Ranking Antibody Variants Against an LprI-like Protein

The target is a lysozyme inhibitor LprI-like N-terminal domain-containing protein from Vibrionaceae.

Target sequence: MKKRFYYPMVAAFILQTFFNTAFADYSKEFDQCIDTWGASTPSVVKCMNEELSKRDKLLNTAYKQYMARIQDFRKEDLRKTQRLWIQYRDAKCGMFYHSESGSGGLEDLSDCMITETIQRTKELNEGW

Starting antibody Fv, numbered sequentially along each chain: VH: QVQLVQSGAEVKKPGSSVKVSCKASGGTFSANYMHWVRQAPGQGLEWIGRIFPEYGLTNYNQKFKGRATITADKSTSTAYMELSSLRSEDTAVYYCARQKSLISWNLAYWGQGTLVTVSS VL: QIQLTQSPSSLSASVGDRVTITCSASSSIMNIYWYQQKPGKAPKAWIYYADLLASGVPSRFSGSGSGTDYTLTISSLQPEDFATYYCQQSDDLPWTFGGGTKVEIK

The two are predicted to dock like this:
């Protein structure tokens, strides 16, 4: 009896927590896009593609700023890290999409791309 | 691995339409953009538009909006570009091209090209 | 739309020469992308994000620049490098290409 009540509430809390954090780092423009086009899977993927474009521009800004403040002898090393990171992101996020996974895999792929790009932007802004 | 194979060369009269096909193999057809680019003889590259095949989401160069129609058939992994009201200046090689990933904002894979000749 | 102006439109060079091609944008852009095209062939992706070489591109190629001004440099020209090079922007739709720079045998 107690285990049954606990199980449904834990499941609902876990699902709500995952939903609330899934888009936590997305822009206000993403929220506006969802308000305009709705929350169906096609509309969510459309709005994610626009968010990806925005996050790629922020990434490039962070990359250029970090490149500009490091010593010349480190710059080729930074280029190598960026090439490897792009390959890593594409390979990791590609694991979410499979011909048998349906359109749900596409949302996960897109979210992976956005989340990885946001995290890399933070790394480049902080430097190392 | 990713291969794009286009339909054969076409000779068209002014005022007619042409529809070029592009069959993709390898990689993911539906979850990435397919682009169309043309090149007139001895000239540079001109972007026509793109499609996101999963949902049929398109963007067009305004120069071609109203004349160009880009479509995709997910069941055959084939994209199409149709250009109507053809003129002699539409004579060009038409390429389909594909990004490596959703945010690789360049064209990593190209079809072999389809020569469309418009002459009276 | 963002216009890209490549310079020079053509050049003649010998094997071993250092070659520099420029691409100027009509407004500030985040990155430039470069393609190599040989006669009768489709373009090949060459440099992305202004300074990252595509897979298989020789290390004698390099890219640089920011804002409105970008360059592609070949440090020691080889016989297989004679081609036309195009720059491309994707900051705004429509995507646009430069007019090309044809690198010819002297």
């Amino acid at each position: 009896m107690k285990k049954r009540f606990y199980y449904p509430m834990v499941a609902a809390f876990i699902l709500q927590t995952f939903f609330n954090t899934a888009f936590a780092d997305y822009s206000k423009e993403f929220d506006q896009c969802i308000d305009t086009w709705g929350a169906s899977t096609p509309s969510v993927v459309k709005c994610m593609n626009e968010e990806l474009s925005k996050r790629d521009k922020l990434l490039n800004t962070a990359y250029k700023q970090y490149m500009a403040r490091i010593q010349d002898f480190r710059k080729e090393d930074l280029r190598k890290t960026q090439r490897l990171w792009i390959q890593y992101r594409d390979a990791k996020c590609g694991m979410f999409y499979h011909s048998e996974s349906g359109s749900g895999g596409l949302e996960d792929l897109s979210d992976c791309m956005i989340t990885e790009t946001i995290q890399r932007t933070k790394e480049l802004n902080e430097g190392w | 691995q990713v291969q794009l194979v286009q339909s054969g060369a076409e000779v068209k009269k002014p005022g007619s339409s042409v529809k070029v096909s592009c069959k993709a193999s390898g990689g993911t057809f539906s979850a990435n953009y397919m682009h169309w680019v043309r090149q007139a003889p001895g000239q540079g590259l001109e972007w026509i538009g793109r499609i996101f095949p999963e949902y049929g989401l398109t963007n067009y160069n305004q120069k071609f909006k109203g004349r160009a129609t880009i479509t995709a058939d997910k069941s055959t992994s084939t994209a199409y570009m149709e250009l109507s009201s053809l003129r002699s200046e539409d004579t060009a090689v038409y390429y389909c091209a594909r990004q490596k990933s959703l945010i690789s904002w360049n064209l990593a894979y190209w079809g072999q090209g389809t020569l469309v000749t418009v002459s009276s | 739309q963002i216009q890209l102006t490549q310079s020079p439109s053509s050049l003649s060079a010998s094997v071993g020469d250092r070659v520099t091609i420029t691409c100027s944008a009509s407004s500030s852009i985040m990155n430039i992308y470069w393609y190599q095209q040989k006669p009768g062939k489709a373009p090949k992706a060459w440099i992305y994000y202004a300074d990252l070489l595509a897979s298989g591109v020789p290390s004698r190629f390099s890219g640089s620049g920011s804002g409105t001004d970008y360059t592609l440099t070949i440090s020691s020209l080889q016989p297989e490098d004679f081609a036309t090079y195009y720059c491309q922007q994707s900051d705004d739709l429509p995507w646009t290409f430069g007019g090309g720079t044809k690198v010819e045998i002297k």

Every structure and effect on binding described here is a computational prediction, not a measurement.

What does VH Ile103Gln + VL Asp51Gln do to the starting design, our first baseline? VH Ile103 rests against target Leu52 and Arg89, while VL Asp51 hydrogen-bonds to target Tyr63 and forms a salt bridge with Arg79.

Result: The predicted effect is strongly negative, and the baseline stands. The antibody cannot be placed reliably. Losing a hydrophobic contact, a charge pair or both could be responsible.

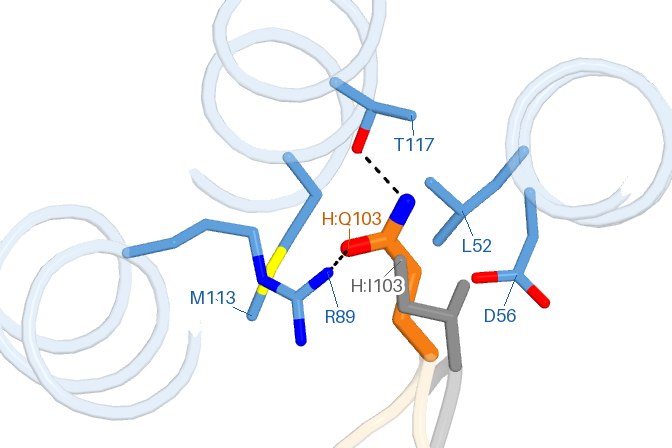
VH Ile103Gln, with the old side chain gray, the new one orange, and target residues including Leu52, Arg89 and Met113 blue. Only one of the repeated predictions is pictured each time, with dashes for its possible hydrogen bonds; the text goes by what most predictions agree on, which may be fewer bonds.

How does VH Ser30Trp + VL Leu53Asp fare? VH Ser30 only grazes target Tyr97, as VL Leu53 does target Arg83.

Result: This candidate is predicted to bind more weakly and is set aside. The tryptophan packs against and hydrogen-bonds to target Tyr97, and the aspartate pairs with Arg83, but VL Leu52 loses its contact with that arginine. The added contacts may not repay that loss.

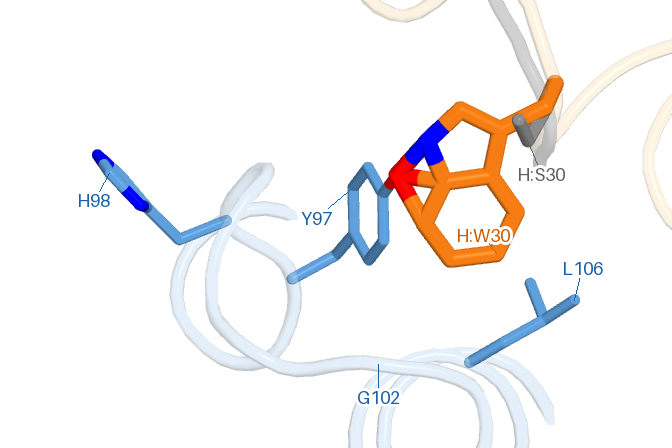
VH Ser30Trp beside target Tyr97, His98 and Leu106.

What about VL Met30Asn alone? The methionine lies against target Lys57, and its backbone hydrogen-bonds to Lys64.

Result: The replacement is expected to enhance affinity greatly, and it enters the baseline. The asparagine keeps both contacts and adds hydrogen bonds to target Thr61, to the backbone of Lys57 and, through its own backbone, to Asn60. VL Tyr70 also bonds to target Lys64. A short amide that both donates and accepts hydrogen bonds probably suits this polar stretch of helix.

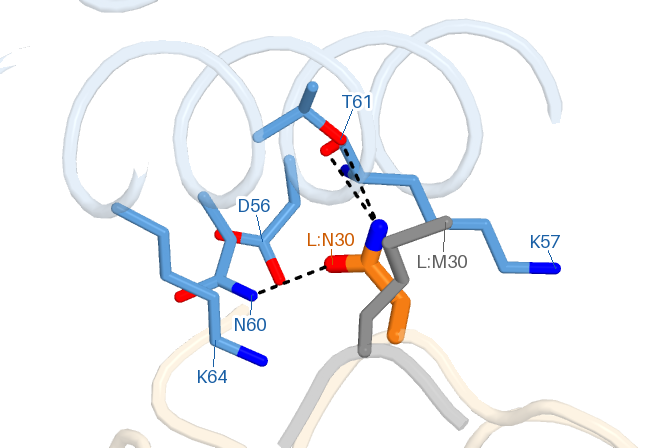
VL Met30Asn with target Lys57, Asn60, Thr61 and Lys64.

Which way does VH Ser104His + VL Asp91Tyr move the prediction? The serine makes scant contact with target Arg89 and Asp90, and the aspartate's backbone bonds to target Lys57.

Result: Weaker binding is predicted, so neither replacement stays. The histidine reaches target Ile86, and the tyrosine adds packing against Lys57. However, VH Ser101 stops packing against target Asp90, and VL Asn30 loses its backbone bond to target Asn60. The larger rings may unsettle their neighbours.

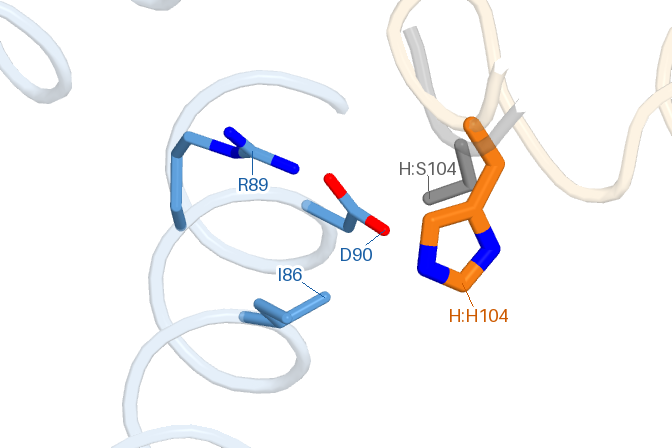
VH Ser104His near target Ile86, Arg89 and Asp90.

What follows from VH Tyr55Asp + VL Asp91Leu? The tyrosine covers target Pro42, Val45 and Leu106, while VL Asp91 has its backbone bond to target Lys57.

Result: The pair is expected to reduce affinity sharply and is dropped. No dependable binding arrangement emerges. A charge facing a hydrophobic patch is a plausible cause, though the VL replacement may contribute.

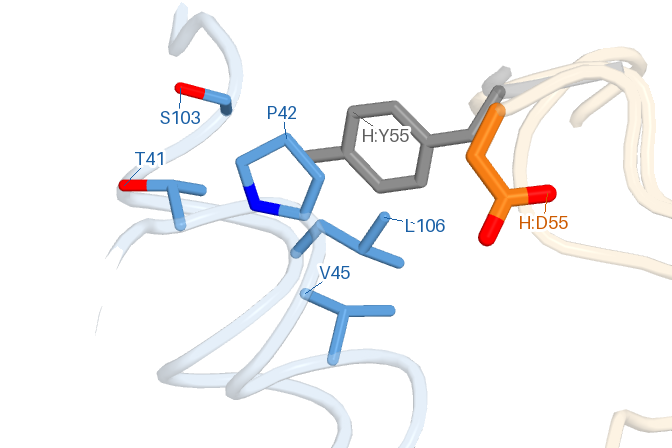
VH Tyr55Asp with target Pro42, Val45 and Leu106.

What happens with VH Phe52Thr? The phenylalanine sits against target Val45 and Leu106.

Result: The predicted effect is negative, and phenylalanine stays. Threonine leaves both partners and merely brushes target Asn49. It is probably too short to cover the hydrophobic patch.

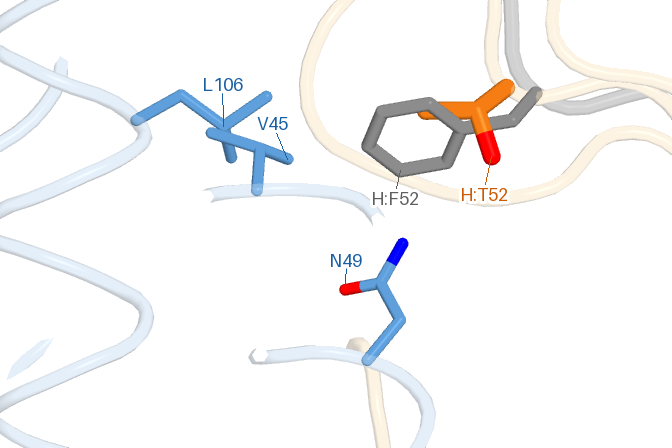
VH Phe52Thr beside target Val45, Asn49 and Leu106.

How does VH Tyr55Phe + VL Asn30Asp compare? The tyrosine contacts target Pro42, Val45 and Leu106, and the asparagine bonds to target Lys57, Asn60, Thr61 and Lys64.

Result: The candidate is predicted to bind more weakly, leaving the baseline unchanged. Phenylalanine keeps the ring's contacts and adds target Thr41 and Ser103, but aspartate loses the bonds to target Thr61 and the Lys57 backbone. The missing amide donor is a possible cause, although the two replacements cannot be separated.

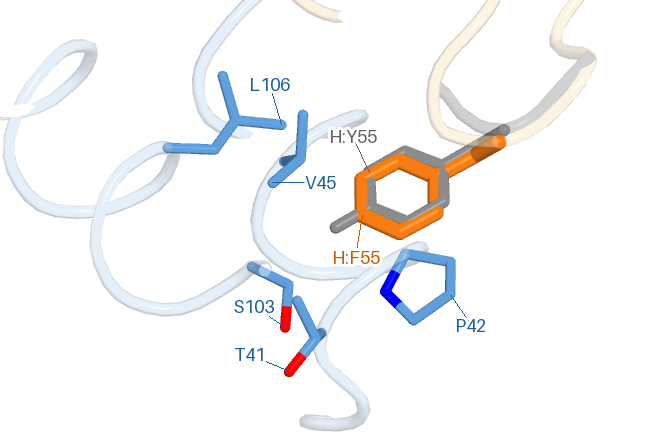
VH Tyr55Phe among target Thr41, Pro42, Val45, Ser103 and Leu106.

What would you expect of VH Ile103Ala + VH Trp105Lys? The isoleucine touches target Leu52, Asp56 and Arg89. The tryptophan lies against target Ser53 and Asp56, hydrogen-bonding to the latter.

Result: Tighter binding is predicted, and both replacements join the baseline. Alanine contacts target Leu52 and Met113, lysine hydrogen-bonds to Ser53, and VH Ser104 gains a bond to target Arg89. Less bulk may let the loop settle more comfortably, but the credit belongs to the pair.

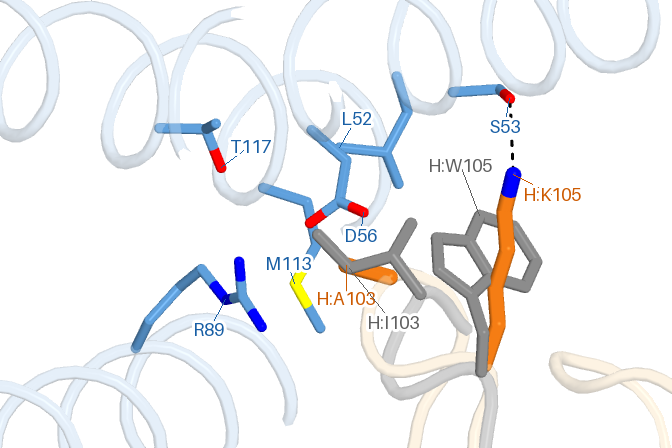
VH Ile103Ala + VH Trp105Lys with target Leu52, Ser53, Asp56, Arg89 and Met113.

Where does VH Ser30Thr + VL Asn30Phe land? The serine skims target Tyr97. In the current baseline, the asparagine rests on target Lys57 and bonds to Thr61 and Lys64.

Result: The predicted effect is strongly negative, and the pair is discarded. The antibody adopts a different pose, with phenylalanine against target Asp56, Leu59, Asn60 and Ile86, while threonine still hardly meets Tyr97. The likelier cause is the bulky ring, which cannot reproduce the amide's hydrogen bonds.

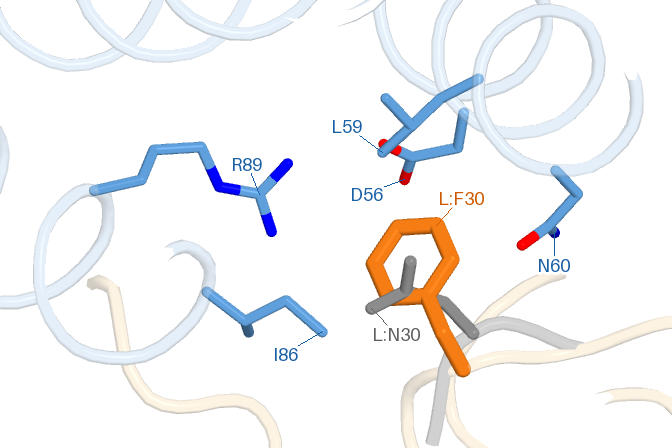
VL Asn30Phe near target Asp56, Leu59, Asn60 and Ile86, with the baseline antibody overlaid on the candidate's pose.

What does VH Ala103Asn do on its own? The alanine nestles against target Leu52 and Met113.

Result: It is expected to reduce affinity greatly, so alanine remains. Asparagine touches the same residues, but VH Ser104 loses its bond to target Arg89, and VH Ser101 its packing against target Asp90. A larger, polar group in this hydrophobic spot probably displaces the loop.

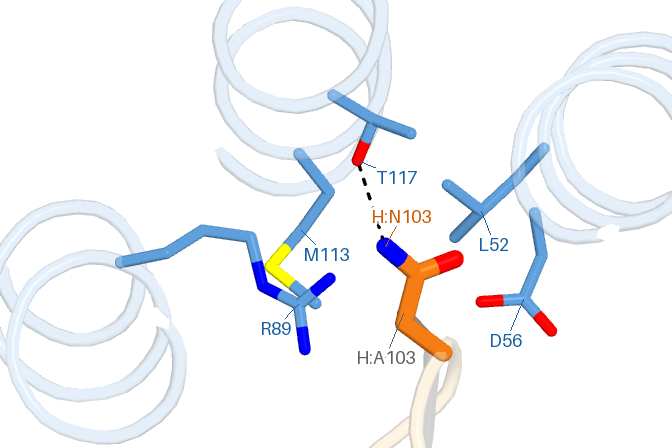
VH Ala103Asn near target Leu52, Arg89 and Met113.

And VH Ser101Gly + VH Leu102Phe? The serine touches and hydrogen-bonds to target Asp90, while the leucine contacts target Leu52 and Leu109.

Result: This candidate is predicted to bind far more weakly and is not kept. Phenylalanine adds target Asn49 and Ser110, but glycine has no consistent partner. Contacts elsewhere with target Val45, Lys46 and Arg89 disappear. The lost hydroxyl, added flexibility or crowding by the ring could each contribute.

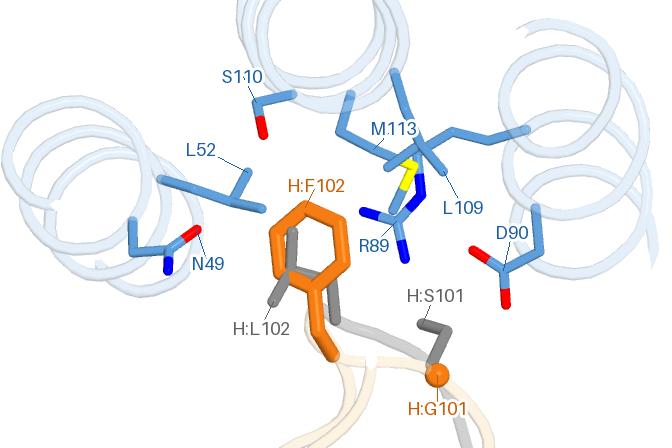
VH Ser101Gly + VH Leu102Phe with target Asn49, Leu52, Asp90 and Leu109.

How does the interface respond to VL Tyr49His? The tyrosine hydrogen-bonds to target Asp56 and lies across Asp56, Asn60 and Ile86.

Result: The predicted effect is negative, and tyrosine is retained. Histidine makes only glancing contact with all three, suggesting that the smaller ring lacks the necessary reach.

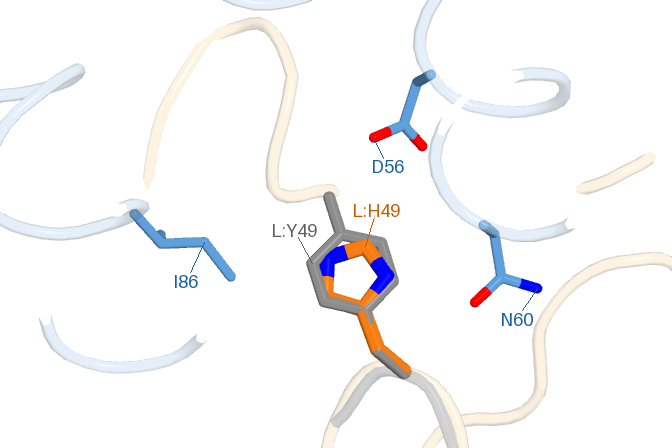
VL Tyr49His beside target Asp56, Asn60 and Ile86.

What of VH Ser101Lys + VL Tyr49Gln? The serine bonds to target Asp90, and the tyrosine spans target Asp56, Asn60 and Ile86.

Result: Much weaker binding is predicted, and the baseline holds. No trustworthy complex is obtained, so contacts cannot explain the outcome. Lysine could in principle pair with target Asp90 but may be too long, while glutamine gives up the aromatic surface.

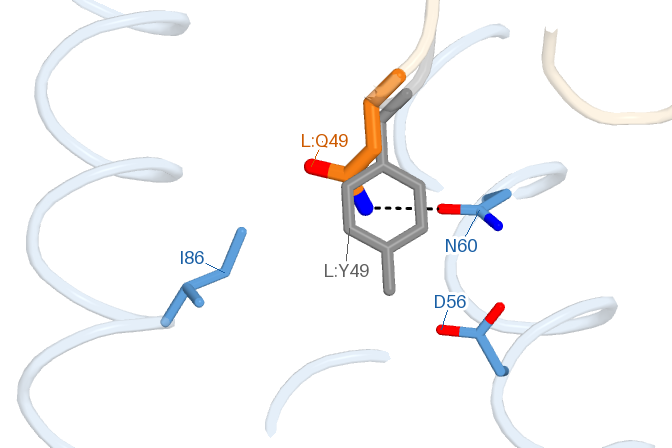
VL Tyr49Gln with target Asp56, Asn60 and Ile86.

How would you rank VH Leu57Phe + VH Ser104Thr? The leucine touches target Lys46, and the serine hydrogen-bonds to target Arg89.

Result: The pair is expected to enhance affinity and is carried forward. Phenylalanine spreads across target Pro42, Val45 and Lys46, and threonine preserves the Arg89 bond. VH Ser101 loses packing against target Asp90, and VL Tyr70 its bond to target Lys64. Broader hydrophobic coverage may outweigh those losses, though neither replacement is tested alone.

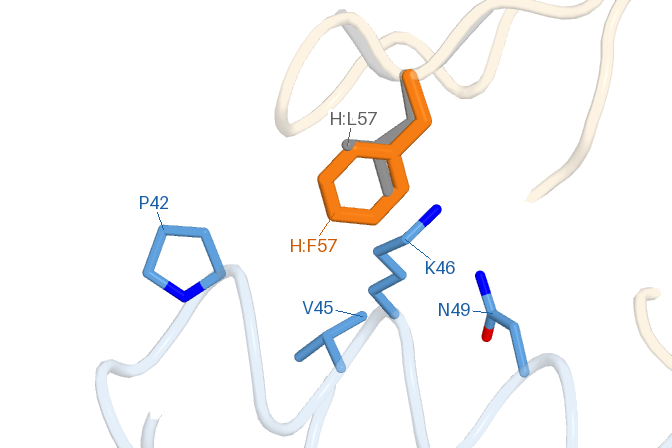
VH Leu57Phe near target Pro42, Val45 and Lys46.

What comes of VH Ala103Trp + VL Asn30Asp? The alanine now contacts target Leu52, and the asparagine bonds to target Lys57, Asn60, Thr61 and Lys64.

Result: The predicted effect is strongly negative, and neither is adopted. Tryptophan touches target Leu52, Arg89, Leu109 and Met113 and bonds to Asp90, while VH Ser101 loses its own bond there. VH Glu54 loses its bond to target Tyr97, and VL Asp30 lacks the one to the target's Lys57 backbone. Crowding and the missing donor may both matter.

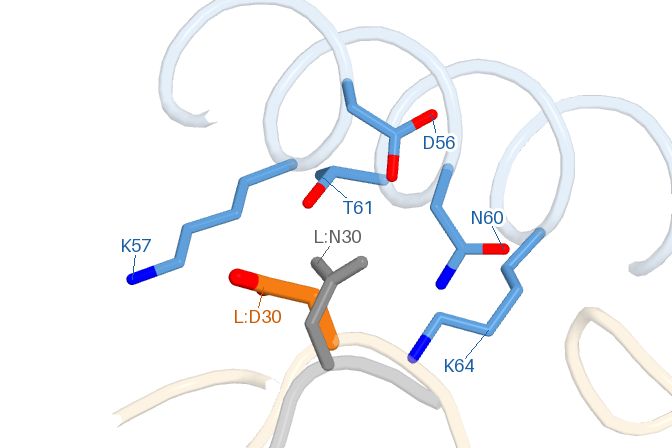
VL Asn30Asp beside target Lys57, Asn60, Thr61 and Lys64.

The best design overall carries VH Leu57Phe + VH Ile103Ala + VH Ser104Thr + VH Trp105Lys + VL Met30Asn. Its interface is modelled with confidence, and it is predicted to bind far more tightly than the start.

Final sequence: VH: QVQLVQSGAEVKKPGSSVKVSCKASGGTFSANYMHWVRQAPGQGLEWIGRIFPEYGFTNYNQKFKGRATITADKSTSTAYMELSSLRSEDTAVYYCARQKSLATKNLAYWGQGTLVTVSS VL: QIQLTQSPSSLSASVGDRVTITCSASSSINNIYWYQQKPGKAPKAWIYYADLLASGVPSRFSGSGSGTDYTLTISSLQPEDFATYYCQQSDDLPWTFGGGTKVEIK

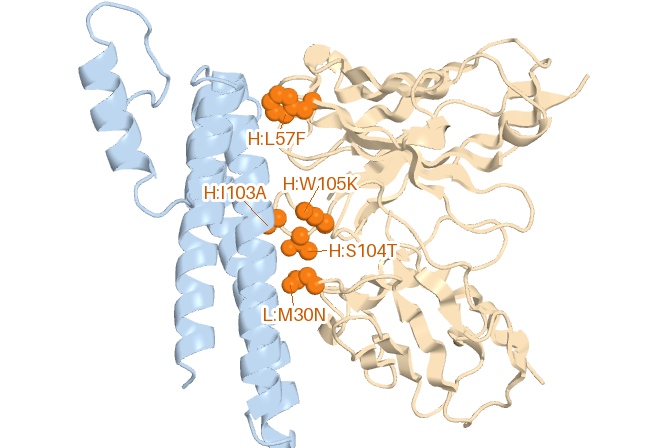
The whole final complex, with the target pale blue, the antibody pale orange and side chains that differ from the start as orange spheres.

So what does this target want from a binder? The predictions favor aromatic rings at VH 52, 55 and 57 over the hydrophobic patch of target Pro42, Val45 and Leu106. Near target Leu52, they favor VH Leu102 and a small nonpolar residue at VH 103, flanked by short hydroxyl side chains at VH 101 and 104 that bond to target Asp90 and Arg89. VH Lys105 bonds to target Ser53, though its benefit is seen only together with VH Ala103.

The clearest single preference is a neutral amide at VL 30, bonding along the target helix from Lys57 to Lys64. The favored design also keeps VL Tyr49 reaching target Asp56, and VL Asp51 paired with target Arg79.

The predictions disfavor shrinking VH Phe52 or VL Tyr49 and placing an amide at VH 103. On evidence from paired replacements only, they also disfavor a charge at VH 55, glycine or lysine at VH 101, bulky rings at VH 102 to 104, and an acid or ring at VL 30. Several weaker-ranked candidates gain contacts at the replaced residue, so judge each replacement by what its neighbours lose as well.